Interviewer: The target is the ribonuclease P protein component from Leptotrichiaceae: MEKLRKSKEFNRVYNKGKKLSGKYILIFEYNAKSQRLGFVASKKTGNSVYRSRAKRLLREAARLNIDLFRLDKEYVLVAKSIFKDKMKEIKYQDIEQDLKNIFKRKKNI

The starting minibinder is: MKLERLGNGIVRLTRELDNAEAIIELGVSGKDVAEELGIKVVKVNMEGNAAVVEFEVPSEEKLEKLLKELKEIGDEIEEEFANQ

Backbone model:
């Protein structure tokens, strides 16, 4: 899994990308020459411990389900504020299912 | 932290950090804080090694509150990444 590493890559995906929203995850996607992923948890998800765990959950879900992501797109995955309220209740399986549901609702033709 | 008035009623806040992940997290957190204060955010960018947030000029009271909160969050984020 390749990571977004440059400001330019994040800027275009985050500001110009198409939004795909789930219960826990907000995904921005943008056409690119290769697949790259970035992960974001803002103050809305809580303190540094909560932000770190949220990012870890998103990263692991994406890594284990990388086939859902197109090879010709760049993505930014953002943890939603529900993490702040439900951190102790959220399990990996909840995040994985949300990710799968998001891509199911995105009908690639 | 640098404050610039761009004209057209837009203000730009810039803060440099030496970690790309920290820059992104600060930029997105800055947007969230501004929106909680009722400030309309126009742009969030990462420019070189800086987080950049642009917003419609708010009341002086809201601007002061935003600057204080962004300093605190920026310091917290910088500290977190320094310990990695």
């Amino acid at each position: 899994m390749e990571k977004l590493r440059k400001s330019k890559e994040f800027n275009r995906v985050y500001n110009k990308g198409k939004k795909l929203s789930g219960k826990y995850i907000l995904i921005f996607e943008y056409n690119a020459k290769s697949q790259r992923l970035g992960f974001v948890a803002s103050k809305k998800t809580g303190n540094s411990v909560y932000r770190s765990r949220a990012k870890r959950l998103l990263r692991e879900a994406a890594r284990l389900n990388i086939d859902l992501f197109r090879l010709d797109k760049e993505y930014v995955l953002v943890a939603k504020s529900i993490f702040k309220d439900k951190m102790k209740e959220i399990k990996y399986q909840d995040i994985e299912q949300d990710l799968k549901n998001i891509f199911k609702r995105k009908k690639n033709i | 932290m640098k404050l610039e008035r761009l004209g057209n009623g837009i203000v730009r806040l810039t803060r440099e950090l030496d970690n790309a992940e920290a820059i992104i997290e600060l930029g997105v957190s800055g947007k969230d804080v501004a929106e909680e204060l009722g400030i309309k955010v126009v742009k969030v960018n990462m420019e070189g090694n800086a987080a950049v947030v642009e917003f419609e000029v708010p009341s002086e009271e809201k601007l002061e509150k935003l600057l204080k909160e962004l300093k605190e969050i920026g310091d917290e984020i910088e500290e977190e990444f320094a310990n990695q």

How does it sit?

Designer: The structures and changes in binding described here are all predicted, not measured. On binder helix 1, I24 and V28 cover the target's F10, Y14 and V40, while E21, E25 and D32 pair with basic residues. Strand 3 hydrogen-bonds to the target's N11 and N15, and helix 2 reaches its K43, S48 and R51. This design is our baseline until a candidate outranks it.

Interviewer: Take A20I in helix 1 with F81L in helix 2. The original residues only graze the target's R5 and K55, respectively. Worth it?

Designer: Not for binding; no change is expected. I20 brushes the target's R5 and S7, and L81 makes no lasting contact, so both seem peripheral.

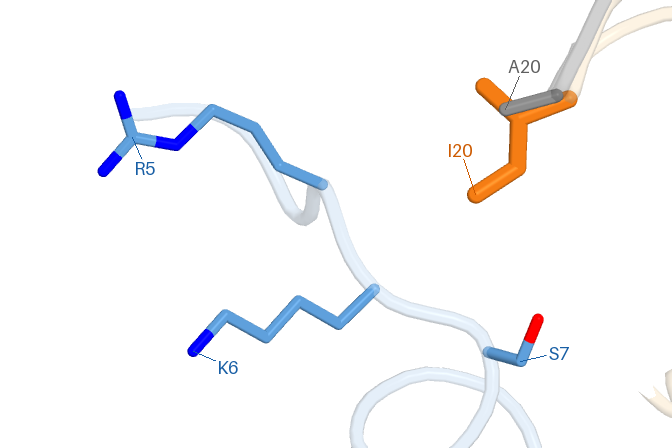
A20I beside target R5, K6 and S7, with the old side chain gray, the new one orange and target residues blue. These views use one predicted model apiece and draw its polar contacts as dashes; only those that persist from model to model count as bonds in the text.

Interviewer: In helix 1, I24 rests against the target's F10. Is I24E better, worse or the same as the baseline?

Designer: The same, by prediction. Glutamate still lies against F10, perhaps using the nonpolar stem of its side chain. I24 stays.

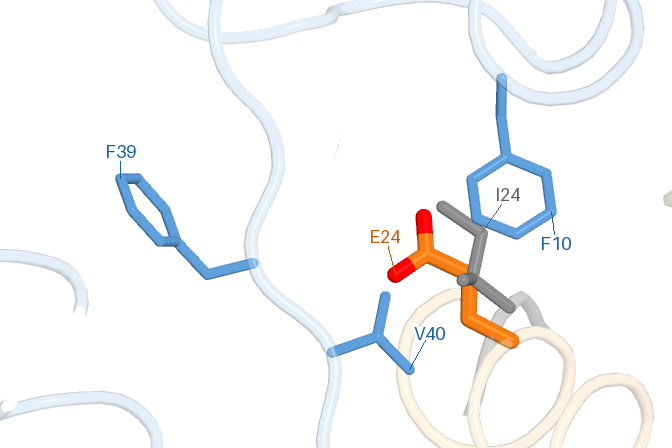
I24E with target F10, F39 and V40.

Interviewer: And I24Y, putting a ring beside that same F10? Is it worse than the baseline?

Designer: Yes, it is predicted to bind worse. No reliable pose emerges, so I can only infer that tyrosine is too bulky here.

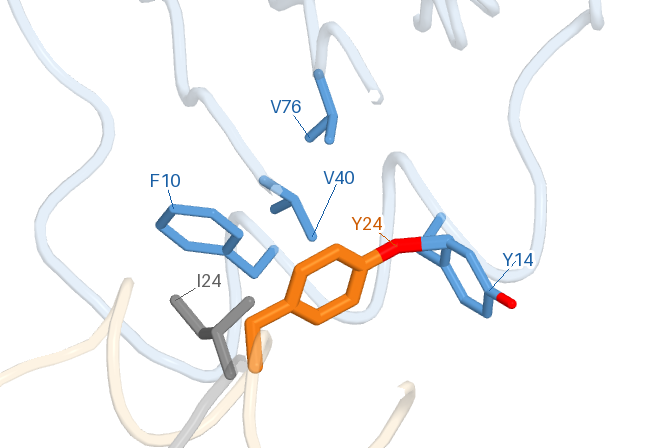
I24Y with target F10, Y14, V40 and V76.

Interviewer: I73 in helix 2 leans on the target's K43. True or false: I73V changes binding very little.

Designer: True, as modelled. Valine keeps that contact, suggesting the extra carbon adds little. The baseline is unchanged.

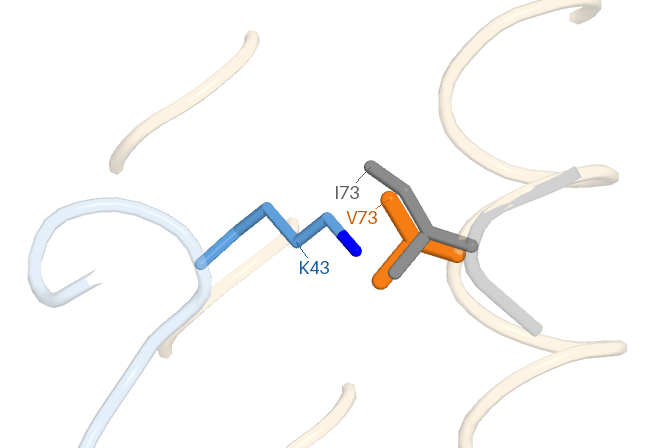
I73V with target K43.

Interviewer: Back to the binder's A20, which skims the target's R5. Is A20V harmful or helpful?

Designer: Neither, the prediction says. Valine hardly reaches R5 either. As with isoleucine, the added bulk seems to find little to bury.

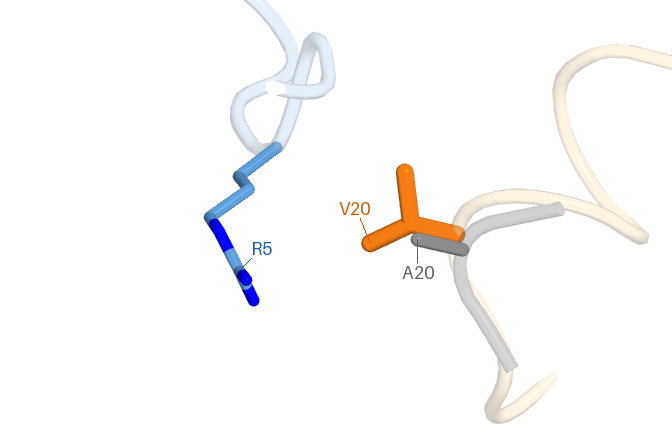
A20V with target R5.

Interviewer: E80 in helix 2 sits against the target's S48 and forms a salt bridge with its R51. Should E80L strengthen or weaken binding?

Designer: It is predicted to weaken it greatly, leaving no dependable pose. Leucine cannot pair with arginine, so the lost charge is a likely cause.

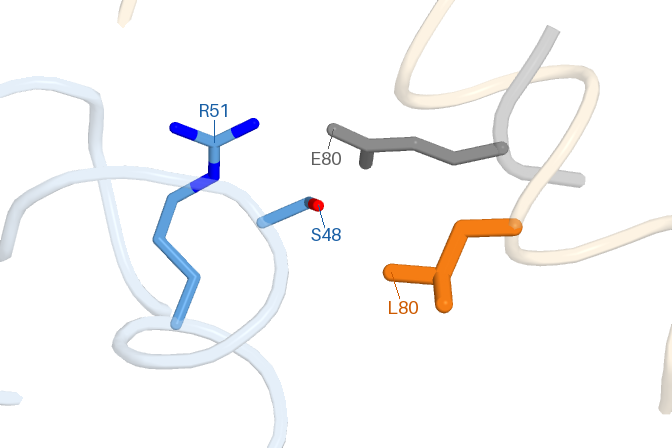
E80L with target S48 and R51.

Interviewer: E25 in helix 1 makes salt bridges to the target's R51 and K55. Is E25L worth making?

Designer: Probably not; binding is predicted to fall sharply, and the binder's placement becomes uncertain. Leucine presumably leaves those charged groups without a polar partner.

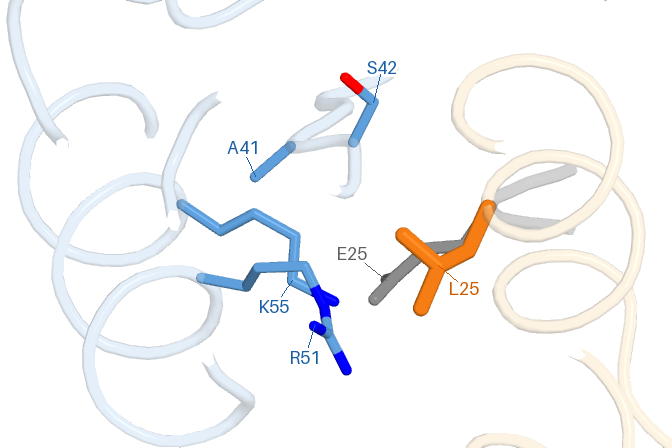
E25L, laid onto the earlier design's pose, with target A41, S42, R51 and K55.

Interviewer: G48, in a binder loop, just brushes the target's S7. Does G48E come out better, worse or the same?

Designer: Far better in predicted binding, and it becomes the baseline. E48 itself only grazes the target's S7 and K8. Elsewhere, binder I23 and I24 gain contact with S7, and binder E36 with target K44. Binder D32 loses its salt bridge to K44, and binder N45 lets go of target N11 and N15. Negative charge may suit this basic surface, though E48's light contacts don't explain so large a gain.

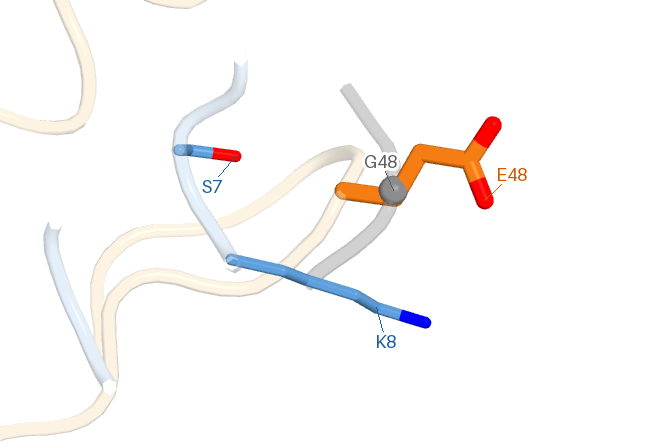
G48E with target S7 and K8.

Interviewer: E25D shortens the helix 1 acid that pairs with the target's R51 and K55. Is that candidate worse than the baseline?

Designer: No, it is predicted to be better, and it carries forward. D25 keeps the K55 bridge and trades R51 for a hydrogen bond to the target's A41 backbone. Binder A20 now meets target K6 and F10, and binder I24 meets target Y14. The binder's I23 and I24 leave S7, and its K31 leaves Y14. A shorter side chain may let the helix settle more snugly.

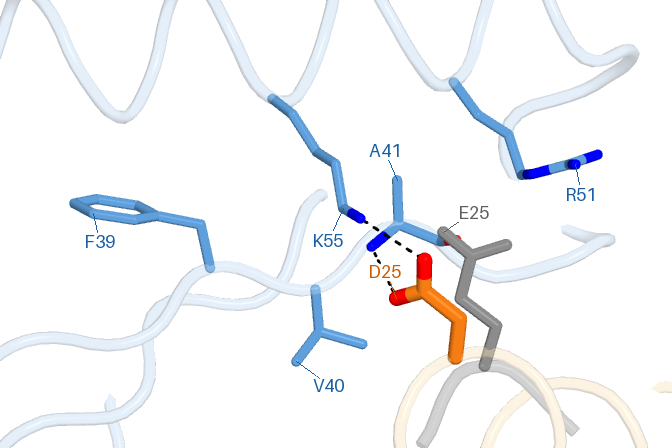
E25D with target F39, V40, A41, R51 and K55.

Interviewer: V28 in helix 1 nestles among the target's Y14, V40 and S42, while I77 in helix 2 scarcely reaches its R51. True or false: V28L with I77W changes binding very little.

Designer: False; computed binding deteriorates badly. The pose shifts, with L28 against target Y14 and V78, and W77 against target K43. Binder D25 swaps its A41 hydrogen bond for one to S42, A20 loses target K6 and F10, and I23 and I24 regain target S7. Added bulk probably displaces the binder, but neither mutation can be blamed alone.

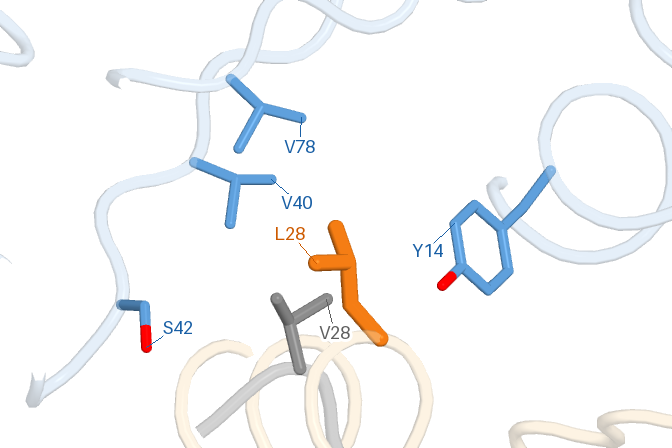
V28L with target Y14, V40, S42 and V78.

Interviewer: E69 in helix 2 has only glancing contact with the target's K43. Is E69W harmful or helpful?

Designer: Harmful, going by the prediction. W69 finds no stable contact, and binder E76 loses its salt bridge to target R51. Even a peripheral acid may help position this helix against a basic surface.

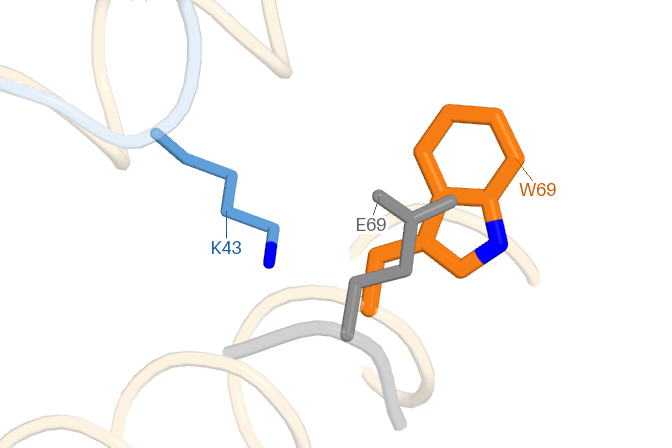
E69W with target K43.

Interviewer: Besides that bridge, E76 in helix 2 lies against the target's S48 and hydrogen-bonds to its backbone. Would E76Y strengthen or weaken binding?

Designer: It is predicted to weaken it severely. Tyrosine holds none of those contacts, probably because a neutral ring cannot stand in for a carboxylate beside arginine.

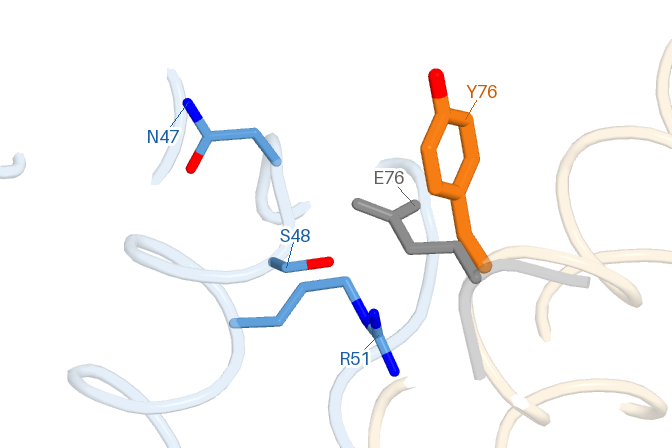
E76Y with target N47, S48 and R51.

Interviewer: The loop residue E48 now just skims the target's S7. What about E48W: worth it?

Designer: Probably not; a steep fall in binding is predicted, with no trustworthy pose. Glycine, glutamate and tryptophan fare so differently that charge or loop shape may matter more than direct contact.

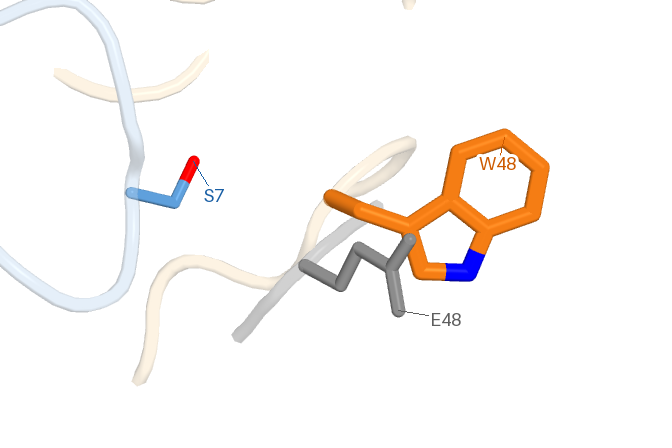
E48W with target S7.

Interviewer: I23 in helix 1 grazes the target's S7. M46 in strand 3 contacts its S7, N11 and Y14, with a backbone hydrogen bond to N11. Is I23Y plus M46Y better, worse or the same?

Designer: Much worse, as computed, and the binder has no clear placement. The rings may crowd the target helix, although their separate effects are unknown.

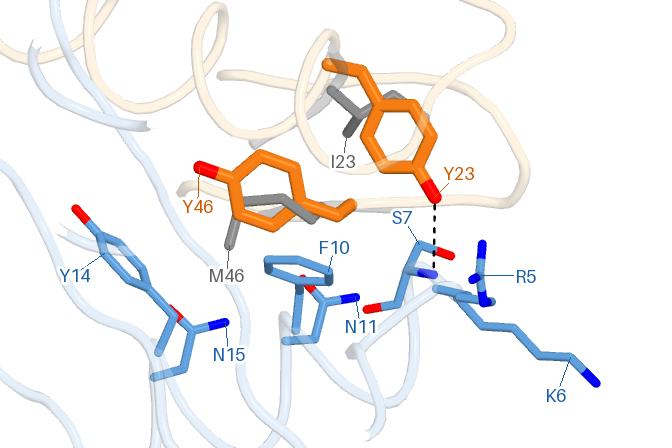
M46Y and I23Y with target R5, K6, S7, F10, N11, Y14 and N15.

Interviewer: D25 in helix 1 bonds to the target's A41 backbone and pairs with its K55. Is D25S worse than the baseline?

Designer: No, it is expected to bind better, and it becomes the baseline. Serine keeps the A41 hydrogen bond without the salt bridge. Taken with glutamate, leucine and aspartate, that suggests being small and polar matters more here than being charged.

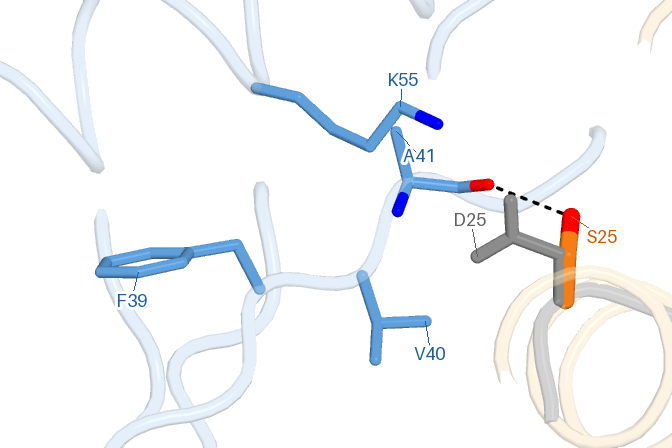
D25S with target F39, V40, A41 and K55.

Interviewer: The binder's I24 now lies across the target's F10, Y14 and V40. True or false: I24A makes little difference.

Designer: True, in the prediction. Alanine retains only F10, and binder S25 loses its bond to target A41, but binder M46 gains contact with F10, which may compensate. The baseline keeps I24.

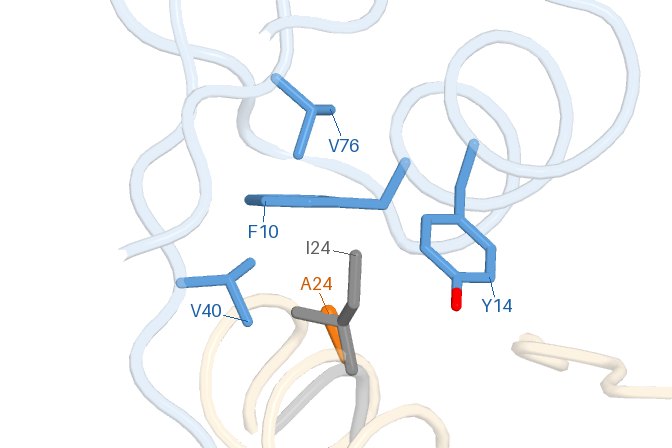
I24A with target F10, Y14, V40 and V76.

Interviewer: On that same hydrophobic patch, is I24M harmful or helpful?

Designer: Harmful, apparently; predicted binding drops. Methionine touches the same target residues as isoleucine, so the contacts don't explain it. Ordering a more flexible side chain may carry a cost.

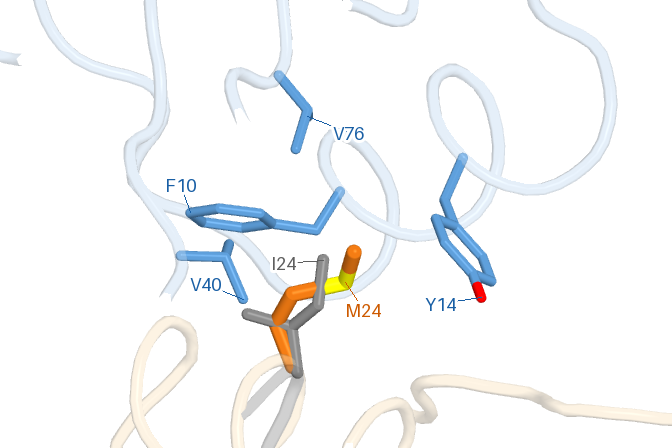
I24M with target F10, Y14, V40 and V76.

Interviewer: S29 in helix 1 hydrogen-bonds to the backbone of the target's K43. Is S29W predicted to strengthen or weaken binding?

Designer: To weaken it, by a large predicted margin, with no convincing pose. Serine's approach to the backbone probably leaves too little room for tryptophan.

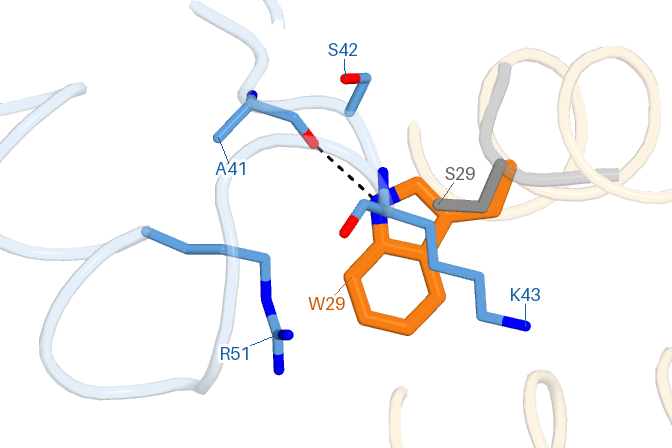
S29W with target A41, S42, K43 and R51.

Interviewer: V33 in helix 1 rests on the target's K43, while L70 in helix 2 has no consistent target contact. Is V33I with L70F worth it?

Designer: Probably, yes. A gain in binding is predicted, and both are kept. I33 still meets K43, and F70 stays off the interface. Slightly larger side chains might improve packing against K43 or within the binder, but the contacts don't show why, and neither mutation can take sole credit.

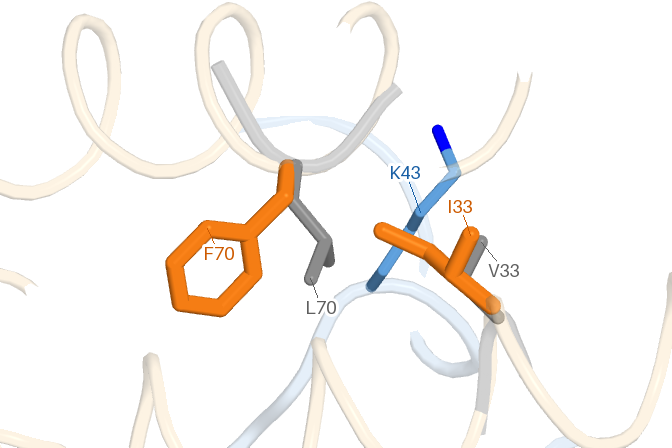
V33I and L70F with target K43.

Interviewer: Which candidate ranks best overall?

Designer: The one carrying E25S, V33I, G48E and L70F relative to the start: MKLERLGNGIVRLTRELDNAEAIISLGVSGKDIAEELGIKVVKVNMEENAAVVEFEVPSEEKLEKLLKEFKEIGDEIEEEFANQ

It is predicted to bind far better than the starting design, and its interface is modelled with confidence.

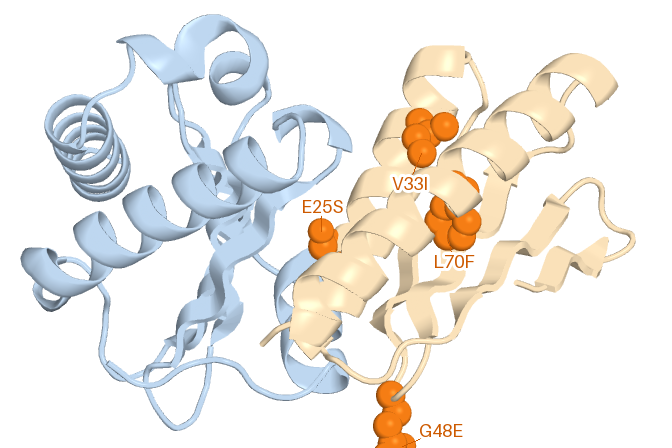
The whole final complex, with the target pale blue, the binder pale orange and the side chains that differ from the start as orange spheres.

Interviewer: So what does this target want from a binder?

Designer: The predictions favor a closely fitting helix 1, with small polar residues at binder positions 25 and 29 bonding to the target backbone at A41 and K43. Beside them, binder I24 and V28 cover the target's patch around F10 and Y14. Position 24 tolerates alanine or glutamate, but fares worse with tyrosine or methionine. Binder D32 pairs with target K44, and branched hydrophobic residues at 33 and 73 rest on target K43. Strand 3 adds backbone hydrogen bonds to the target's S7, N11 and N15, with binder M46 against Y14.

They also favor acids at binder positions 76 and 80, facing target R51, and at 48 and 69, despite little direct contact there. They argue against leucine at 25 or 80 and large aromatics at 29, 48, 69 or 76, as well as the bulkier pairs V28L with I77W and I23Y with M46Y.